Substitutions in a nanobody against a ribosome-associated protein

The starting design is a nanobody (VHH) of 120 residues, placed with its three CDR loops against a ribosome-associated protein from Oscillospiraceae. All structures and outcomes here are predicted by a model, and none comes from an experiment.

Target sequence, possibly one domain of the protein: MQKIKVPIRTEYIKMDSLLKFAGVADTGGMAKEIIEQGEVTLDGETVVQRGKKVRPGMTVQVGLDVLIEVTSA

Starting design: QVQLQESGGGLVQAGGSLRLSCAASGSTSDIFRMGWYRQAPGKQRELVAAILSDGSTLYANSVKGRFTISRDNAANTVYLQMNSLKPEDTAVYYCNVKRPYDPENPDGYWGQGTQVTVSS

In silico complex, binder last:
């Protein structure tokens, strides 16, 4: 399990943007596919909407391999 | 604004070594991730290696054990030591630097790229 902290300056970051920004997905299309296939949880709950808003303090898990902790910058 | 200056690419024989450097200047105090991507002809750009501000590192499986990423925080410079190079490592290598997420710079900052060519 790889843990990554991702600081944001905004109120939120969209899920597809987060996966691209963190380097989990190289393109928006790859991010969309990962999310829509049900590989992603937000604070433990599966999310399939690519536009889901992720805020500081929330945790996103991608499969069994990556844990993303979103923080305030 | 972050400006990136890449160096260290070139032509090398298989089994050889190269060291890439990327110096960041400008608004560098909050950089949380520096790294390298590569793009071979006809392929998508892929992550090669990254180093985060806490010193943790990420590597593509294809380069583990051969490449080492390191960072000089005082110089805001990231290095990629590439050993045991193979022809399939031939690509343009791009430096990438990320500051905290901002929709005006959603992809971070990119260098112009440096060619690495590995001949058999």
């Amino acid at each position: 399990m790889q843990k990554i902290k991702v600081p944001i300056r905004t109120e939120y970051i969209k899920m597809d943007s987060l996966l691209k920004f963190a380097g989990v997905a190289d393109t928006g299309g790859m991010a969309k596919e990962i999310i829509e296939q049900g590989e992603v949880t937000l604070d433990g709950e599966t999310v399939v909407q690519r536009g889901k808003k992720v805020r500081p303090g929330m945790t996103v898990q991608v499969g069994l391999d990556v844990l993303i902790e979103v923080t305030s910058a | 604004q972050v400006q990136l200056q890449e160096s260290g690419g070139g032509l090398v024989q298989a089994g050889g070594s190269l060291r890439l450097s990327c110096a960041a200047s400008g608004s560098t105090s909050d950089i949380f991730r520096m790294g390298w991507y590569r793009q071979a002809p006809g392929k998508q750009r892929e992550l090669v290696a990254a180093i985060l501000s806490d010193g943790s590192t990420l590597y593509a499986n294809s380069v583990k054990g051969r490449f080492t990423i390191s960072r000089d925080n005082a110089a805001n410079t990231v290095y990629l030591q590439m050993n045991s190079l193979k022809p399939e490592d031939t690509a343009v290598y791009y430096c990438n630097v990320k500051r905290p997420y901002d929709p005006e710079n959603p992809d971070g900052y990119w260098g112009q790229g440096t060619q690495v060519t590995v001949s058999s």

Numbering runs sequentially along each chain and follows no antibody scheme. In CDR3, Tyr101 forms backbone-to-backbone hydrogen bonds with target Pro7 and Arg9 and rests against target Ile8, Thr10, Ile13 and Phe21. Pro100 lies against target Pro7, Arg9 and Ala73, and Pro103 against target Thr10. Lys98 meets target Phe21, Arg99 sits near target Arg9, and Asp107 forms a salt bridge with target Lys20.

In CDR1, Asp30 forms a salt bridge with target Arg9, Phe32 covers target Pro7 and Phe21, and Arg33 hydrogen-bonds to the backbone of target Ala22. In CDR2, Leu58 leans on target Gln2.

Each trial makes one substitution in the running best, initially the starting design, and is compared with it. Only a superior variant is carried forward.

Trial 1. What does P106V do in CDR3? Result: the variant is about level by the score, so Pro106 stays. Proline only grazes target Phe21, and valine does the same. Exchanging one small nonpolar residue for another seems to matter little at this edge of the interface.

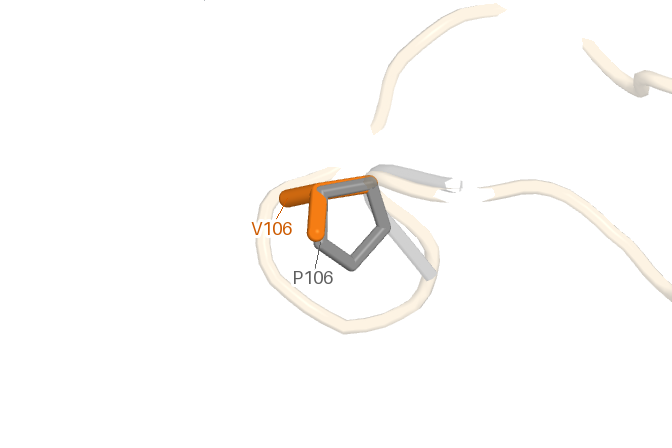
P106V is shown with the old side chain in gray and the new one in orange; target residues, blue in these close-ups, are too distant to be drawn here. Here and below, any dashes link polar atoms that lie close in one sampled model; some don't hold up in repeat predictions, and the text doesn't count them.

Trial 2. How does Y101L in CDR3 fare? Result: the modelled interaction gets much weaker, and Tyr101 is kept. Tyrosine lies against target Ile8, Thr10, Ile13 and Phe21, whereas the leucine variant cannot be placed reliably. Leucine is hydrophobic but lacks a broad, flat ring, which this patch probably needs.

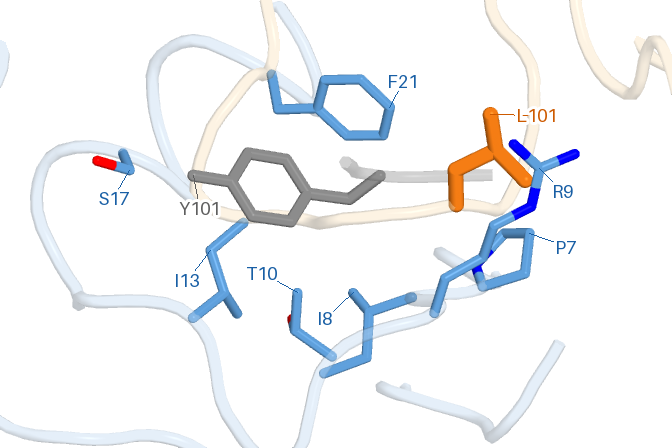
Y101L is overlaid on the earlier design's pose, with target residues including Ile8, Thr10, Ile13 and Phe21.

Trial 3. What follows from L58G in CDR2? Result: the variant is far inferior by the score, and Leu58 remains. Leucine rests on target Gln2, and with glycine the model finds no convincing arrangement. Removing the side chain gives up that contact and may also loosen the binder's backbone.

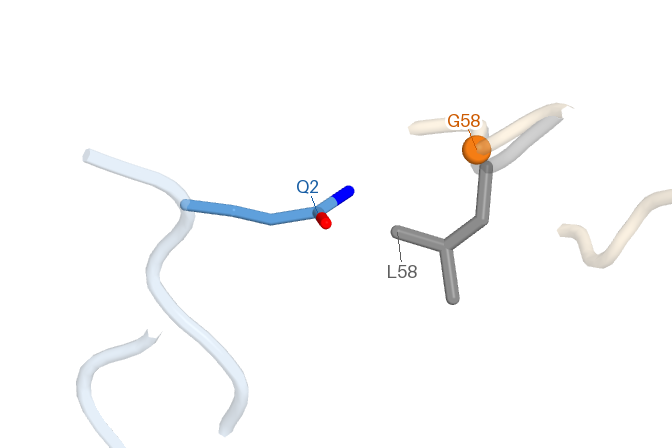
L58G is overlaid on the earlier design's pose beside target Gln2.

Trial 4. What happens with R99D in CDR3? Result: the modelled interaction weakens greatly, so the substitution is dropped. Arg99 puts a positive charge near target Arg9, and a negative aspartate might seem a natural partner. Yet the variant has no dependable pose, and the contacts do not say why.

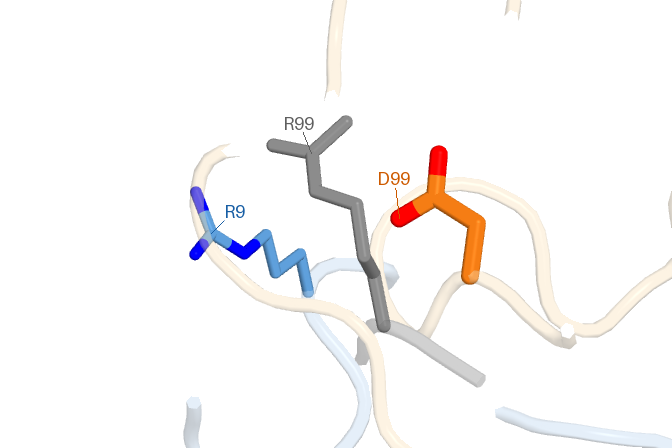
R99D is shown near target Arg9.

Trial 5. How does D30N in CDR1 compare? Result: it is inferior by the score, and Asp30 stays. Aspartate forms a salt bridge with target Arg9, while the asparagine variant's placement is uncertain. The two side chains are nearly the same shape, which suggests that the negative charge is what counts.

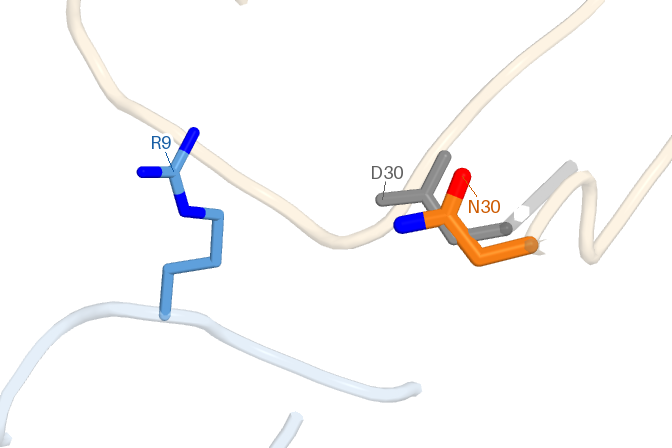
D30N is shown beside target Arg9.

Trial 6. What does P106E do in CDR3? Result: the modelled interaction gets stronger, and this variant becomes the running best. Glutamate keeps proline's glancing contact with target Phe21 and also brushes target Ser17. A longer, polar side chain may suit this edge, though such light contacts explain little.

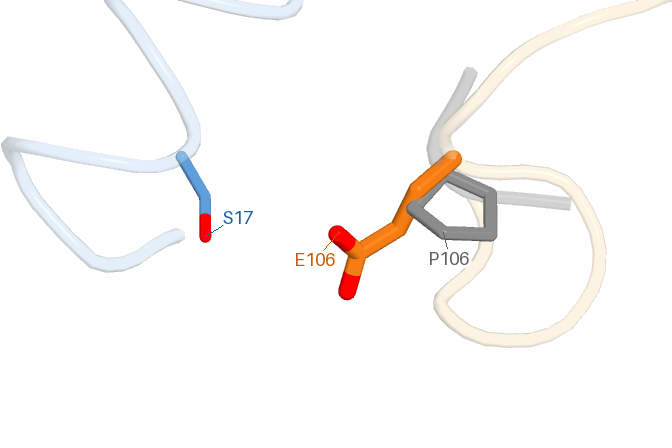
P106E is shown near target Ser17.

Trial 7. What comes of K98R in CDR3? Result: the variant is inferior by the score, so Lys98 is retained. Both side chains are positive and both lie against target Phe21. Arginine's wider tip may fit less well than lysine's slender chain, but the contacts show no difference.

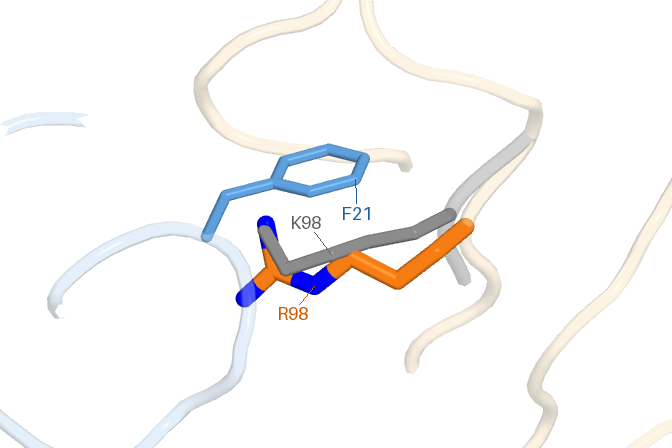
K98R is shown beside target Phe21.

Trial 8. How does N105I in CDR3 fare? Result: the modelled interaction gets weaker, and Asn105 stays. Asparagine lightly touches target Phe21, while isoleucine makes no consistent contact with the target. Asparagine often suits tight turns, so a branched, nonpolar replacement may disturb the loop.

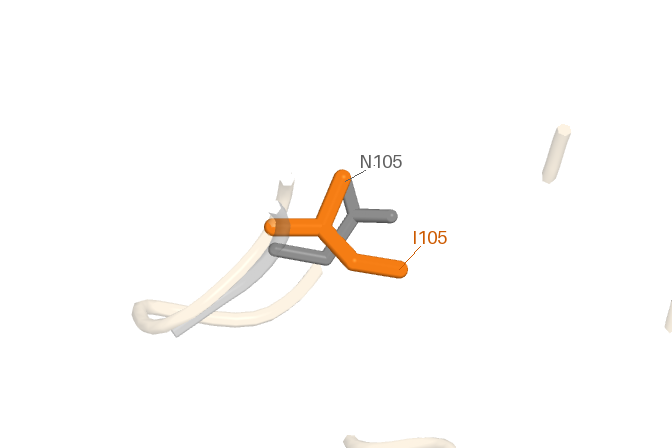
N105I is shown with no target residue near enough to draw.

Trial 9. What follows from Y101K in CDR3? Result: by the score it is far inferior, and the running best is unchanged. Tyrosine's backbone bonds and side-chain packing give way to a complex the model cannot place with confidence. A flexible, charged chain is probably a poor cover for target Ile8, Ile13 and Phe21.

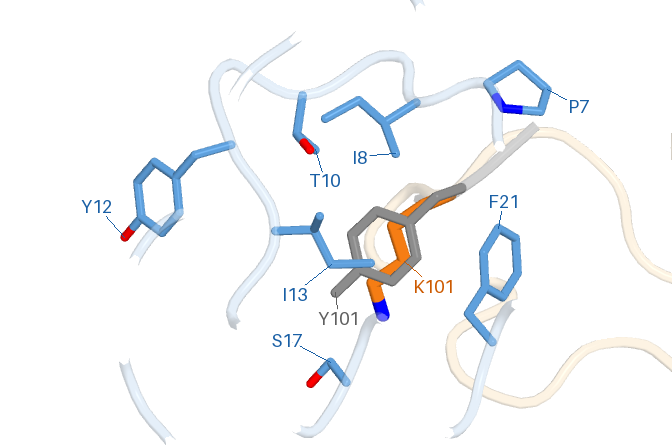
Y101K is shown with target residues including Ile8, Thr10, Ile13 and Phe21.

Trial 10. What happens with E106H in CDR3? Result: the modelled interaction becomes weaker, so Glu106 is kept. Histidine still skims target Phe21 but no longer reaches target Ser17, and the hydrogen bond from binder Thr57 to target Gln2, made through the backbone, disappears. Like proline and valine, histidine lacks glutamate's negative charge and its Ser17 contact, and either could matter.

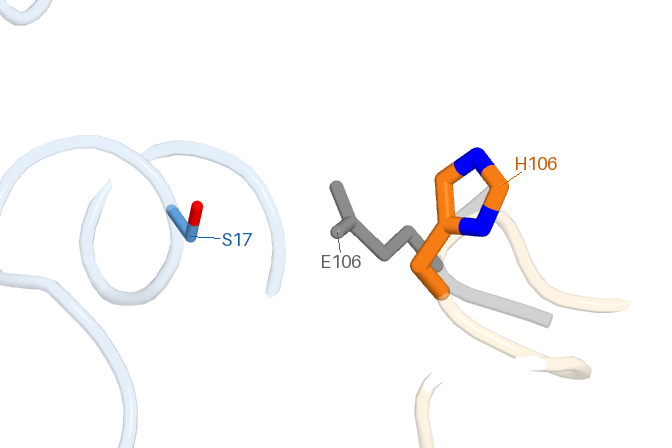
E106H is shown near target Ser17.

Trial 11. How does R99I in CDR3 compare? Result: it is superior by the score and becomes the running best, with Glu106 carried along. Isoleucine lightly touches target Arg9 and Phe21, and removing the positive charge probably relieves repulsion from Arg9. Elsewhere, binder Tyr59 replaces Thr57 in a backbone hydrogen bond to target Gln2, and binder Leu47 settles against target Gly23. Binder Glu46 also comes near the like-charged target Asp26, so the benefit may reflect a wider shift with mixed effects.

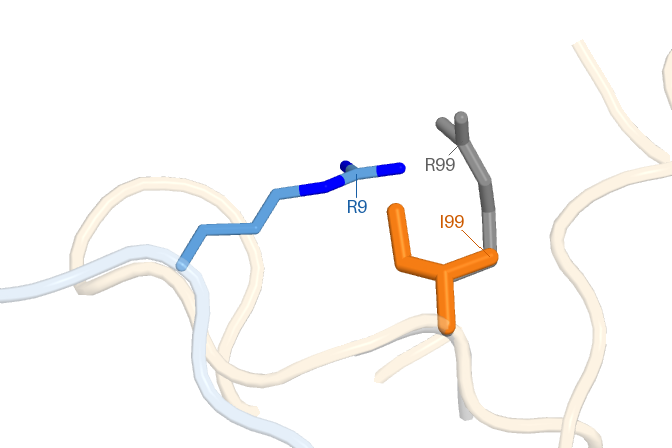
R99I is shown near target Arg9.

Trial 12. What does E104D do in CDR3? Result: the modelled interaction is essentially unchanged, and Glu104 stays. Neither residue holds a lasting contact with the target, so shortening the side chain while keeping its charge appears harmless.

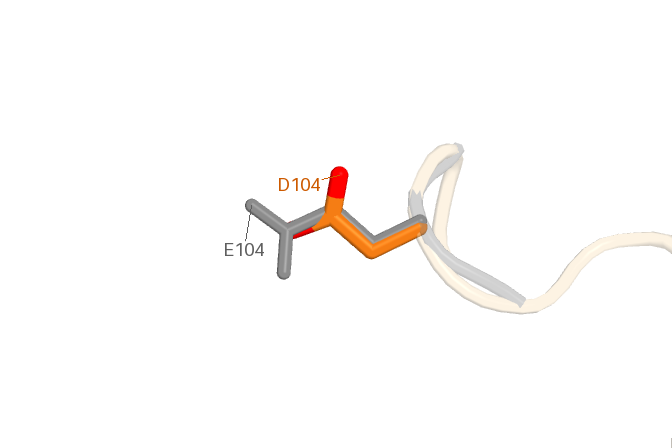
E104D is shown with no target residue in drawing range.

Trial 13. What comes of Y101F in CDR3? Result: the variant is inferior by the score, and Tyr101 remains. Phenylalanine preserves the backbone bonds to target Pro7 and Arg9 and meets the same target residues, Ile8, Thr10, Ile13 and Phe21. The ring seems enough to hold the pose. The missing hydroxyl apparently adds something, although the contacts do not reveal what.

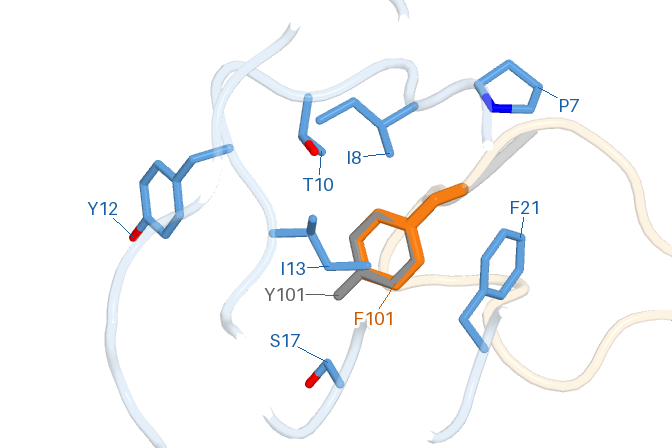
Y101F is shown with target residues including Pro7, Ile8, Thr10, Ile13 and Phe21.

Trial 14. How does F32H in CDR1 fare? Result: the two designs are about equal by the score, so Phe32 is kept. Phenylalanine covers target Pro7 and Phe21, while the smaller, more polar histidine covers only Pro7. A ring against the proline may be all this position needs.

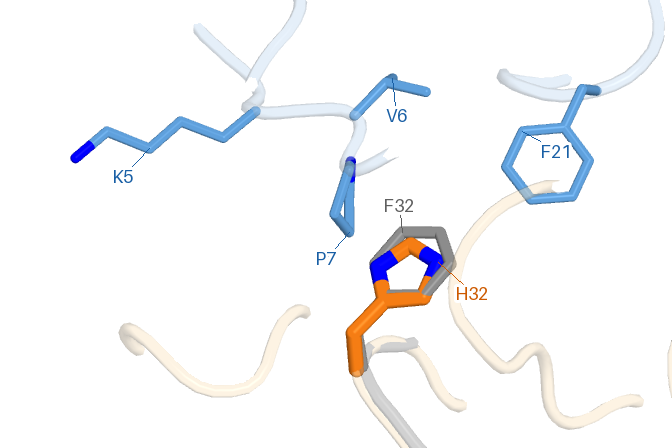
F32H is shown with target Lys5, Val6, Pro7 and Phe21.

Trial 15. What follows from S53T in CDR2? Result: the modelled interaction strengthens, and Thr53 joins Ile99 and Glu106 in the running best. Neither serine nor threonine contacts the target consistently, and a backbone hydrogen bond between binder Leu47 and target Asp26 is lost. The contacts leave the gain unexplained, though the added methyl group might steady CDR2.

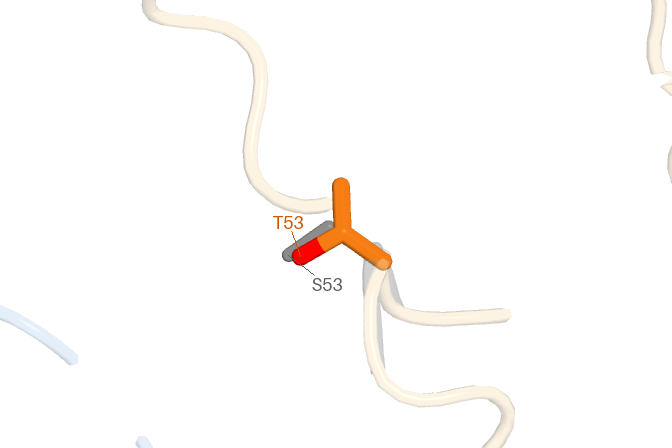
S53T is shown with no target residue close enough to appear.

Trial 16. What happens with I99T in CDR3? Result: the modelled interaction holds about steady, and Ile99 stays. Threonine grazes target Arg9 and Phe21 just as isoleucine does. Both are uncharged and branch near the backbone, so those features may matter more than being strongly hydrophobic.

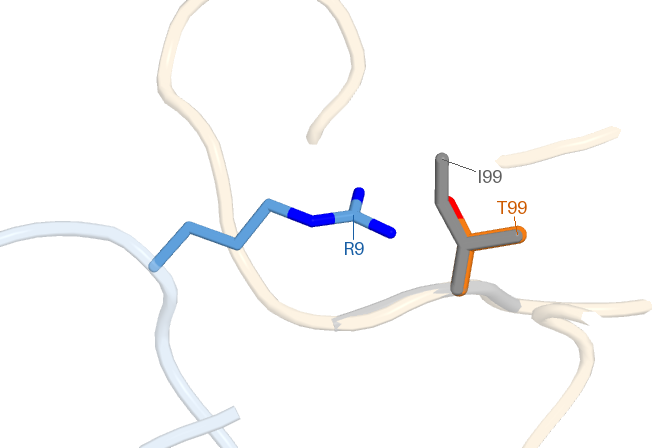
I99T is shown near target Arg9.

Trial 17. How does D54W in CDR2 compare? Result: it is far inferior by the score, and Asp54 is retained. Aspartate only brushes target Lys5, whereas tryptophan presses against target Lys5 and Pro7, and binder Leu58 loses its contact with target Val66. The bulky ring may push CDR2 out of position, and it removes a negative charge near the lysine. More local contact need not help.

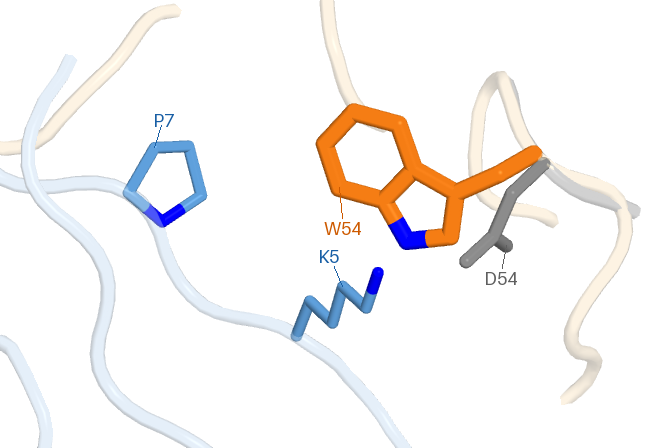
D54W is shown with target Lys5 and Pro7.

Trial 18. What does I99R do in CDR3? Result: the modelled interaction gets much weaker, so Ile99 remains. Isoleucine's light contacts give way to the original positive charge beside target Arg9. Binder Gln44 also parts from target Thr27, and binder Leu58 from target Val66. This supports the inference that repulsion here unsettles the wider interface.

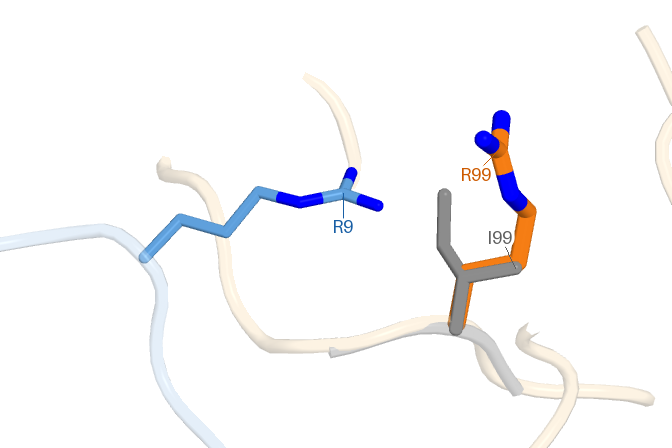
I99R is shown near target Arg9.

Trial 19. What comes of Y101I in CDR3? Result: by the score the variant is far inferior, and Tyr101 is kept. In place of tyrosine's backbone bonds and broad packing, isoleucine yields no trustworthy pose. As with leucine, a hydrophobic side chain without a ring seems insufficient.

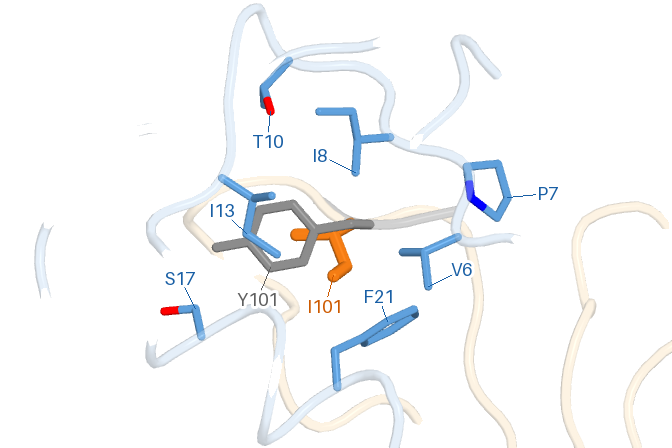
Y101I is shown with target residues including Pro7, Ile8, Thr10, Ile13 and Phe21.

The best design overall carries S53T, R99I and P106E. It is far superior to the starting design by the score, and its interface is predicted with confidence.

Final design: QVQLQESGGGLVQAGGSLRLSCAASGSTSDIFRMGWYRQAPGKQRELVAAILTDGSTLYANSVKGRFTISRDNAANTVYLQMNSLKPEDTAVYYCNVKIPYDPENEDGYWGQGTQVTVSS

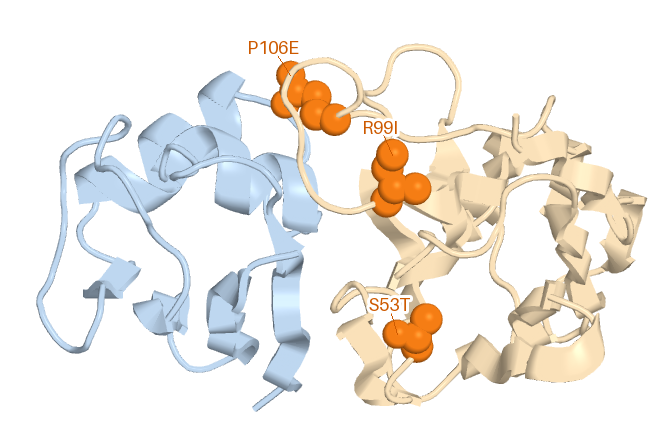
The final complex shows the target in pale blue, the binder in pale orange and the side chains that differ from the start as orange spheres.

What does this target want from a binder? The predictions favor tyrosine at binder position 101, with its backbone paired to target Pro7 and Arg9 and its ring against target Ile8, Thr10, Ile13 and Phe21. Phenylalanine keeps the pose at a cost, while leucine, isoleucine and lysine lose it. Near target Arg9, they favor a negative aspartate at binder position 30 and an uncharged, branched isoleucine or threonine at 99, where both arginine and aspartate fare badly.

Around target Phe21, the predictions prefer binder Lys98 to arginine, Asn105 to isoleucine, and Glu106 to proline or histidine. Either phenylalanine or histidine serves at binder position 32, against target Pro7. In CDR2 they favor Thr53 and Leu58, which in the final design rests on target Gln2, Ile4 and Val66. Glycine at 58 and a bulky tryptophan in place of Asp54 are best avoided. Binder Arg33, Pro100, Pro103 and the framework residues also contribute contacts, but no trial tests what they need.